Tuning a nanobody against a MarR family regulator

The target is a DNA-binding MarR family transcriptional regulator from Microbacteriaceae.

Target sequence: MSELEQSELKAVLADLVQTNHRLTRVAAQATGNTDSPAMWRTLSALNGAHPMRLGDLAALSRVAQPTMTKLVSGLVESGQLERIPDPADARASLIGITASGVNNLLRWRSELASALVPLFADLSQAEIATLSGAVQIIRDHIDP

Starting nanobody, numbered sequentially rather than by an antibody scheme: EVQLVESGGGLVQAGGSLRLSCVASGIIGGLDGMAWYRQPPGNERDWVATIYGGRLAYADSVKGRFTVSRDNAKNTLYLQMNSLEPEDTATYYCWDAYRDIWGQGTLVTVSS

In silico complex, binder last:
């Protein structure tokens, strides 16, 4: 790969990262869902991990600890999270995602994508194929 | 184009077992972001089980009796149903959440 090709690739990858971040925010706003992005980041973090202390969850989710306390309380009440006794300290709790929480996270991802469709309603079949190809290239290189 | 085709339904007596298959043509790589739902006669679709982000999740009504597994080489998602009860009678659907598509369903009838 030439230096010119590497430079162009770097520019494309930088734009991709930035555009994906914006796309996620636009989709979340378009769903009309009153739940915060912090809620979905919290569920996502727990879906990929074992149960953990609230402070660790706040750090992993990039959410301030007072905000995390409120989110966890609400999600436990709605059955999406659970408090589990910490085997290392019987007076402390770990936070875990429930089966209902996993399913709700998956449904949210589907709703997010559906909310984006109107913004892209004018795409041709060729343009959709280009997007699909781009997603496949990324997936093949980051998920060995 | 991605298509989902369920199979393996049928008539079984209470206490019996069935394994349902969902063949997902057109998916490349591993199967993820998928779920099983069921629709009892005259009722709405109920969530049964989900595979997402390395996690398997089950509805309370089936936990311990049903198991989801996958064979990525065959692009097939499975639902192993053990200790079947009459209330498990339903049409079972697989759902690909990433594409928001459903299979045609496969009927499971559990007689007492």
């Amino acid at each position: 790969m030439s230096e010119l090709e590497q430079s162009e690739l770097k520019a494309v990858l930088a734009d991709l990262v930035q555009t994906n971040h914006r796309l996620t925010r636009v989709a979340a706003q378009a769903t009309g869902n009153t739940d915060s992005p912090a809620m979905w980041r919290t569920l996502s973090a727990l879906n990929g991990a074992h149960p953990m202390r609230l402070g660790d969850l706040a750090a992993l989710s990039r959410v301030a600890q007072p905000t995390m306390t409120k989110l966890v309380s609400g999600l436990v009440e709605s059955g999406q999270l659970e408090r589990i006794p910490d085997p290392a300290d019987a007076r402390a709790s770990l936070i875990g995602i429930t089966a209902s929480g996993v399913n709700n996270l998956l449904r949210w991802r589907s709703e997010l994508a559906s909310a984006l469709v109107p913004l892209f309603a004018d795409l041709s079949q060729a343009e959709i194929a280009t997007l699909s190809g781009a997603v496949q290239i990324i997936r093949d290189h980051i998920d060995p | 184009e991605v298509q989902l085709v369920e199979s393996g339904g049928g008539l079984v007596q209470a206490g019996g077992s069935l394994r349902l298959s969902c063949v997902a043509s057109g998916i490349i790589g591993g199967l993820d972001g998928m779920a099983w739902y069921r629709q009892p006669p005259g009722n709405e679709r109920d969530w049964v089980a989900t595979i997402y982000g390395g996690r398997l999740a089950y509805a309370d009504s089936v936990k311990g009796r049903f198991t989801v597994s996958r064979d990525n080489a065959k692009n097939t998602l499975y639902l192993q149903m053990n200790s079947l009860e009459p209330e498990d009678t339903a049409t079972y659907y697989c759902w690909d959440a990433y594409r928001d598509i459903w299979g045609q369903g496969t009927l499971v009838t559990v007689s007492s």

All structures and binding effects here are computed predictions, not measurements.

The first design makes D100H in the nanobody's CDR3, where the aspartate only grazes target S110 and S114. What it produces is weaker predicted binding than the starting sequence, which remains the parent, the best design so far. The variant cannot be placed reliably on the target, and such faint contacts don't explain the loss.

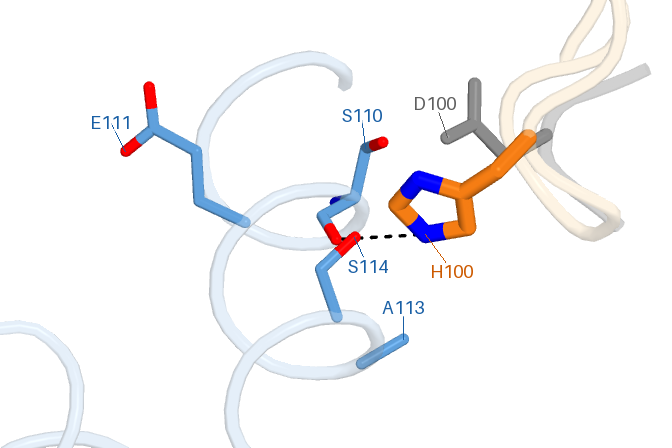
D100H near target S110 and S114, with the old side chain gray, the new one orange and target residues blue. These views use one predicted model apiece and draw its polar contacts as dashes; only those that persist from model to model count as bonds in the text.

Consider G33I in CDR1, where the glycine brushes target L106. Predicted affinity falls far below the parent's. No dependable binding pose emerges, perhaps because there is no room for a branched side chain.

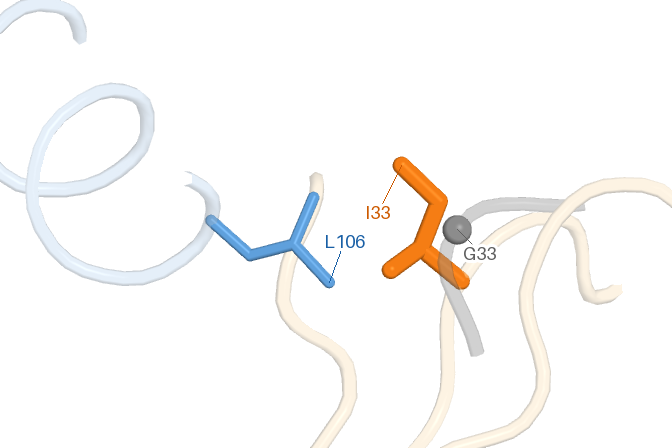
G33I beside target L106.

In CDR2, T50S changes a threonine that hydrogen-bonds to target N103. The variant shows greatly reduced binding in the model, and its placement is uncertain. Serine keeps the hydroxyl, so threonine's methyl group may matter for filling space or orienting that bond.

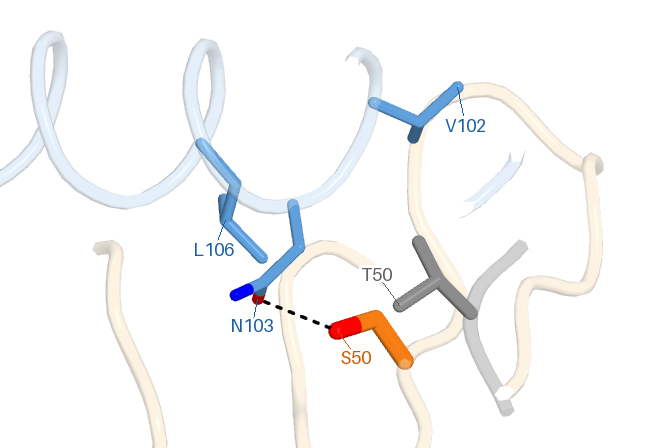
T50S with target V102, N103 and L106.

The next design pairs T50Y, at that same partner of target N103, with A57I, at a CDR2 alanine resting on target A99 and V102. Together they likely make a much looser binder. The model finds no convincing complex. Both side chains grow, so crowding is plausible, though either could be responsible.

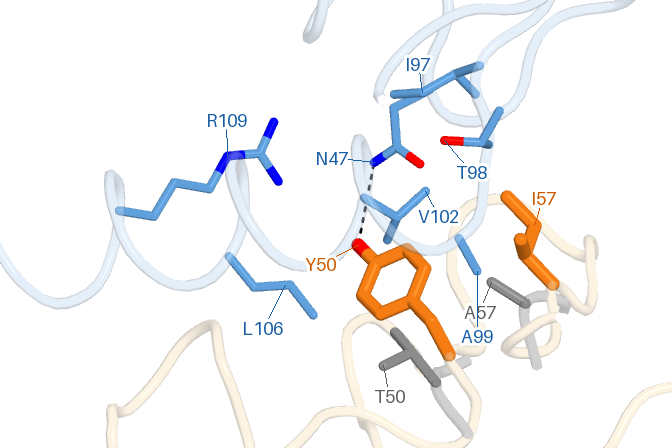
T50Y and A57I with target A99, V102, L106 and nearby residues.

Y52W replaces a CDR2 tyrosine that lies against target V102, L105 and L106 and hydrogen-bonds through its backbone to target N47. The result is far weaker predicted binding. There is no trustworthy pose, but tryptophan's double ring may be too bulky for this hydrophobic patch.

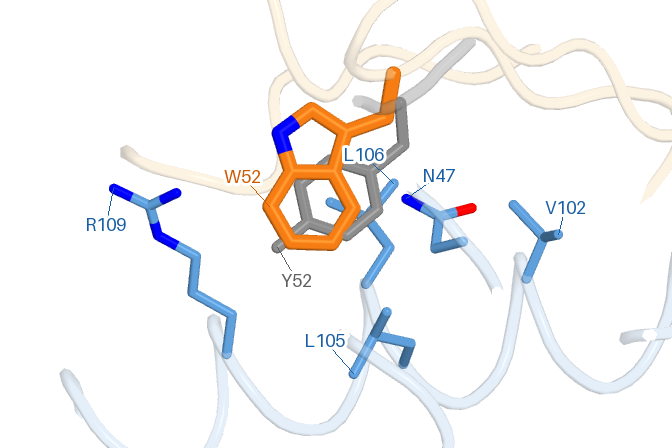
Y52W laid onto the parent's pose, with target N47, V102, L105 and L106.

Now take G33R, at the glycine next to target L106. Computed affinity is sharply lowered, and the nanobody has no clear placement. Arginine and isoleucine differ greatly in chemistry, so their shared result suggests a lack of space or a backbone that needs glycine.

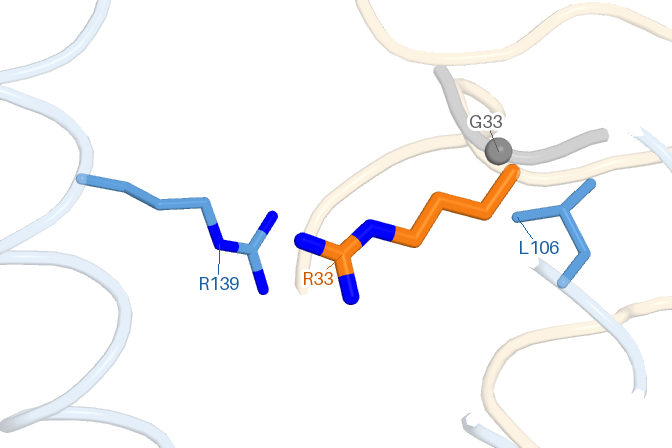
G33R with target L106 and R139.

W95E and Y98D turn two CDR3 aromatics into acids. The tryptophan leans on target L106, R107 and S110, while the tyrosine skims target L106 and R109. The variant shows reduced predicted binding, with no reliable pose. Any attraction to the target's arginines seems not to repay the lost aromatic surface, although the two effects cannot be separated.

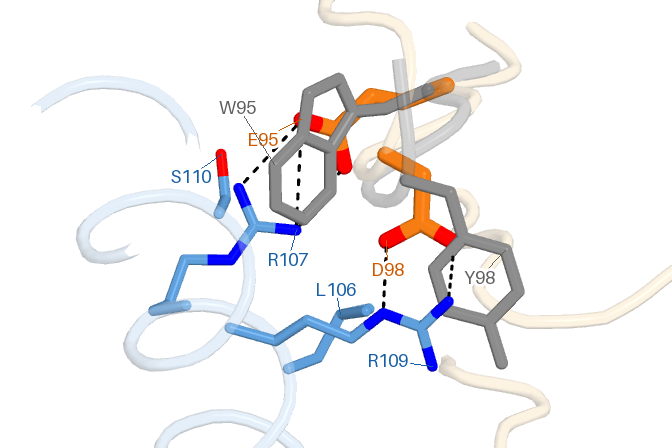
W95E and Y98D with target L106, R107, R109 and S110.

G53F adds a ring to a CDR2 glycine in faint contact with target N47. It likely makes the binder neither tighter nor looser, and is not kept. The phenylalanine meets N47 just as lightly. Elsewhere, binder D32 gains a salt bridge to target R139 and binder R55 loses contact with target I97. The ring appears tolerated but finds little to hold.

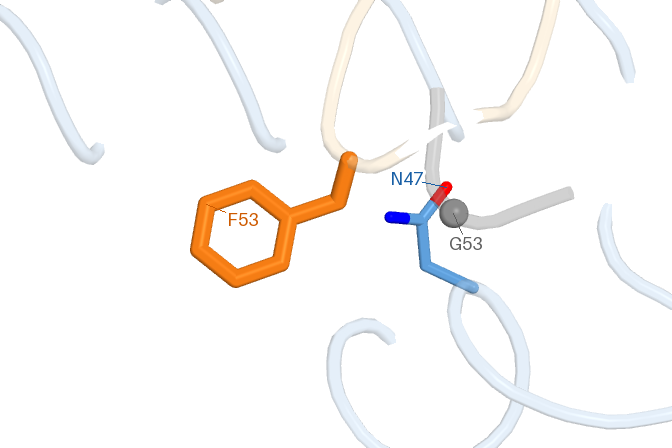
G53F beside target N47.

I28L changes a CDR1 residue with no steady target contact, while Y52L changes the tyrosine on target V102, L105 and L106. What the pair produces is tighter predicted binding, and this design becomes the parent. Binder L52 keeps those contacts and the backbone hydrogen bond to target N47, and now packs against N47 too. Binder T50 reaches target L106, while L28 still has no steady partner. A compact leucine may fit the patch better, but neither mutation is tested alone.

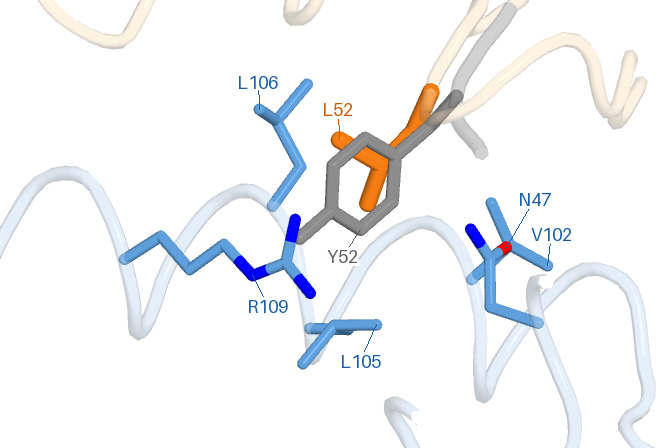
Y52L with target N47, V102, L105 and L106.

Consider G54S, at a CDR2 glycine with no lasting target contact. Predicted affinity is greatly raised, making this the new parent. The serine only brushes target N47 and G48. Farther off, binder L28 settles on target Q125 and I128, binder Y98 gains packing on target S110, and binder T50 leaves target L106. Serine is less flexible than glycine, so it may act indirectly, steadying the loop and adjusting how the nanobody sits.

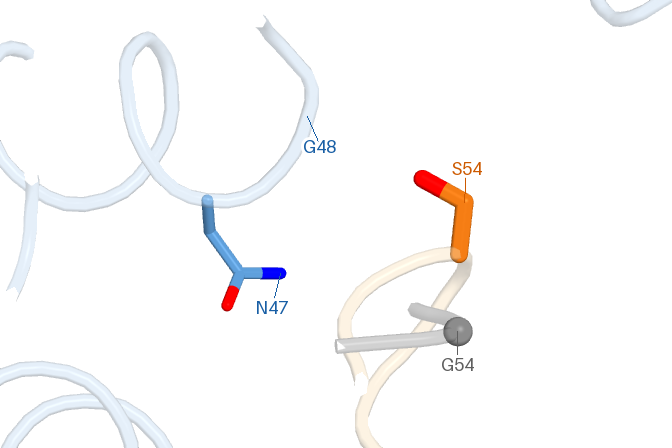
G54S with target N47 and G48.

L52D and R55Q come together in CDR2. The leucine covers target N47, V102, L105 and L106. The arginine lies along target N47 and V102 and hydrogen-bonds to the backbone of target L46, N47 and A49. The variant shows much reduced binding in the model. D52 forms a salt bridge with target R109 but keeps only L106 of its old partners, and Q55 touches target N47 and G48, bonding to the G48 backbone. Binder D32 pairs with target R139, and binder Y37 replaces T50 in bonding to target N103. Putting a charge on a hydrophobic patch may cost more than these new bonds return, though R55Q could contribute.

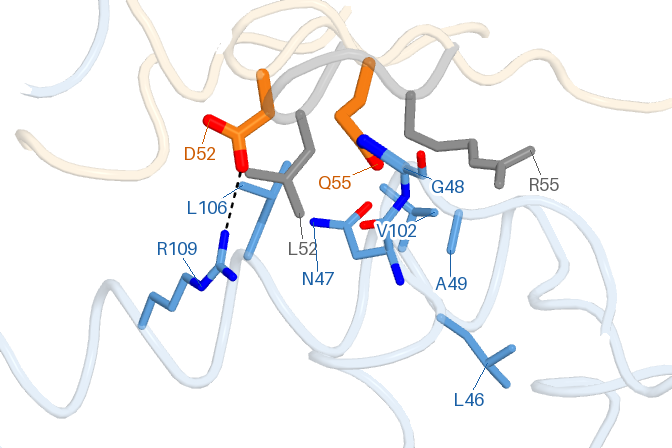
L52D and R55Q with target N47, G48, L106, R109 and their neighbors.

T50K puts lysine in place of the threonine bonded to target N103. It likely makes the nanobody a far looser binder, and no credible pose is found. Alongside the serine and tyrosine designs, this suggests a site that needs threonine's particular size and shape.

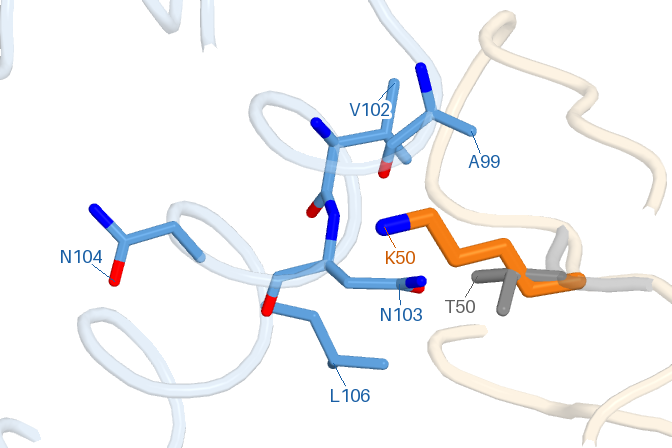
T50K laid onto the parent's pose, with target V102, N103 and L106.

L52I moves the branch point of the leucine that contacts target N47, V102, L105 and L106. It produces weaker predicted binding. Isoleucine keeps the hydrophobic partners but loses both the packing and the backbone hydrogen bond at N47. Binder G29 gains a backbone bond to target S132, and binder T50 and W95 gain contact with target L106, while binder L28 and Y98 lose target Q125 and S110, respectively. Branching close to the backbone may disturb the loop's fit around N47.

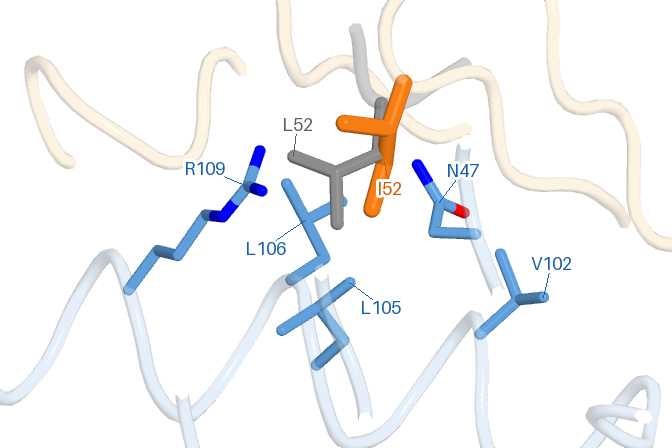
L52I with target N47, V102, L105 and L106.

Take R55G, which removes the side chain that touches target N47 and V102 and bonds to the backbone of target L46, N47 and A49. Computed affinity is raised, and the design becomes the parent. G55 merely grazes target N47 and G48, and binder L52 stops packing on target N47 and V102. The contacts don't explain the gain. Perhaps immobilizing an arginine and stripping away its water costs more than its bonds provide, or glycine relaxes the turn.

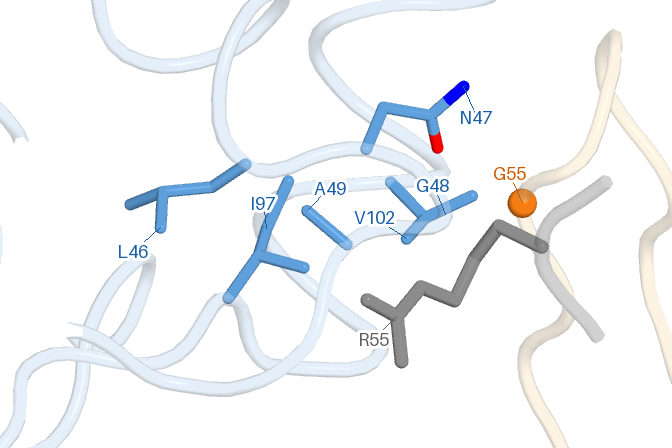
R55G with target L46, N47, G48, A49 and V102.

Y98E replaces the CDR3 tyrosine that now rests on target L106, R109 and S110. The variant shows reduced predicted binding. Glutamate trades that packing for a salt bridge to R109, which also pairs with binder D32 and touches binder L52. The broad ring seems to be worth more here than a complementary charge.

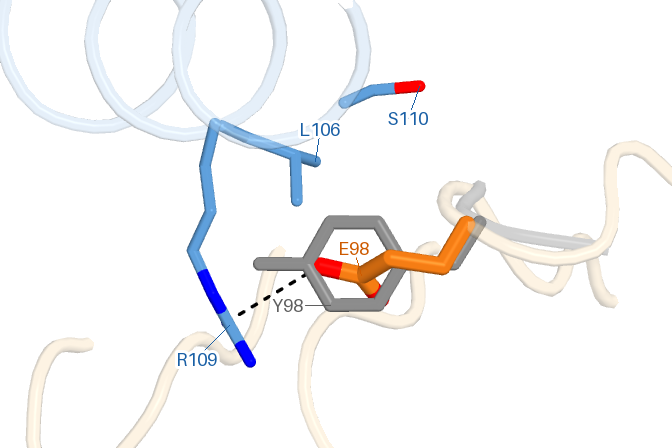
Y98E with target L106, R109 and S110.

G33R returns on the current parent, whose glycine still lightly touches target L106. It likely makes a much looser binder. Again the complex cannot be modelled with confidence, suggesting that the intervening mutations have not eased the constraint here.

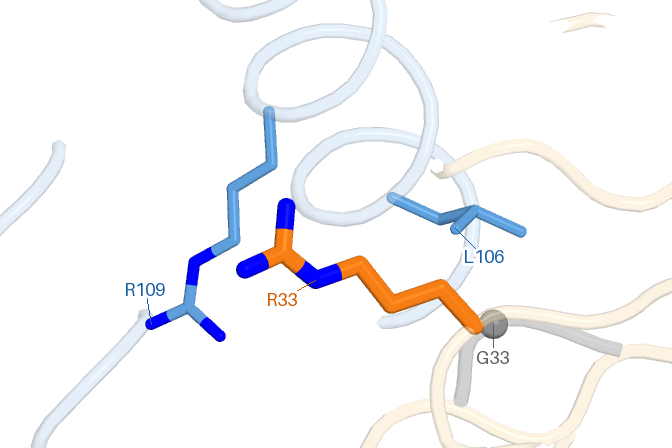
G33R with target L106 and R109.

G55R restores arginine where glycine skims target N47 and G48, and Y98I replaces the tyrosine on target L106, R109 and S110. What they produce is weaker predicted binding. R55 recovers its bonds to the target backbone and lies against target N47, I97 and V102, while I98 keeps the tyrosine's partners. Binder L52 regains packing on target N47 and V102, and binder A97 gains a backbone bond to target S110. These added contacts don't account for the loss. It agrees with the earlier preference for glycine at 55, but Y98I may share the blame.

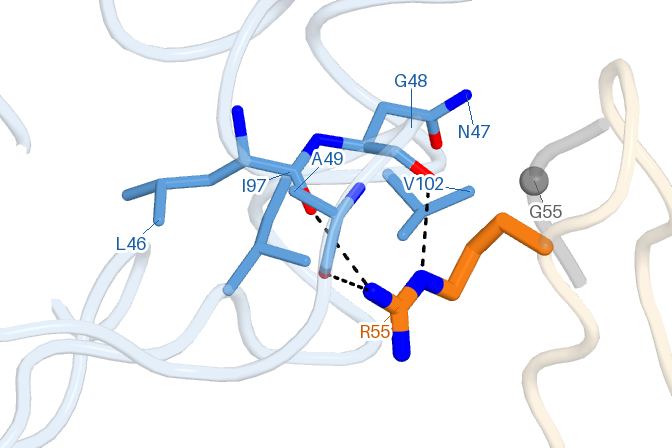
G55R with target L46, N47, A49, I97 and V102.

Consider G33L with Y58R, changing the glycine beside target L106 and a CDR2 tyrosine that just reaches target A99. Expected affinity is greatly lowered, with no dependable pose. This matches the other replacements of G33, although the part played by Y58R is unknown.

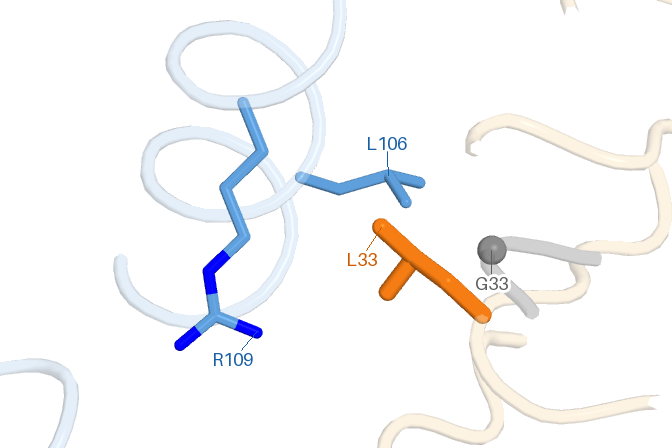
G33L with target L106 and R109.

The best design overall carries I28L, Y52L, G54S and R55G. It is predicted to bind far better than the starting nanobody, and its interface is modelled with confidence.

Final sequence: EVQLVESGGGLVQAGGSLRLSCVASGILGGLDGMAWYRQPPGNERDWVATILGSGLAYADSVKGRFTVSRDNAKNTLYLQMNSLEPEDTATYYCWDAYRDIWGQGTLVTVSS

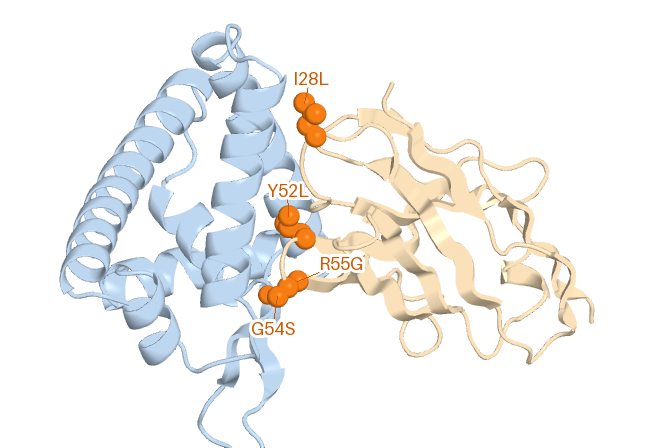
The final complex, with the target pale blue, the nanobody pale orange and side chains that differ from the start as orange spheres.

The predictions favor a binder that covers the target's helical face from A99 to S110 with well-fitted, mostly hydrophobic side chains. Framework W47 lies on target A99 and N103, and the small A57 on target A99 and V102. Binder L52, A97 and Y98 gather around target L106, with L52 also reaching target L105 and Y98 extending to target R109 and S110. Hydrogen bonds run from binder T50 to target N103 and from the L52 backbone to target N47, while binder L28 adds a separate contact with target Q125 and I128.

Among the residues tried, the model prefers glycine at binder position 33, threonine at 50, leucine at 52 and tyrosine at 98, along with serine at 54 and glycine at 55 beside the target's N47 and G48 loop. It argues against adding bulk at 33, resizing 50, putting tryptophan or isoleucine at 52, and trading hydrophobic packing for acids near target R109. Extra hydrogen bonds and salt bridges do not by themselves mean tighter predicted binding to this target.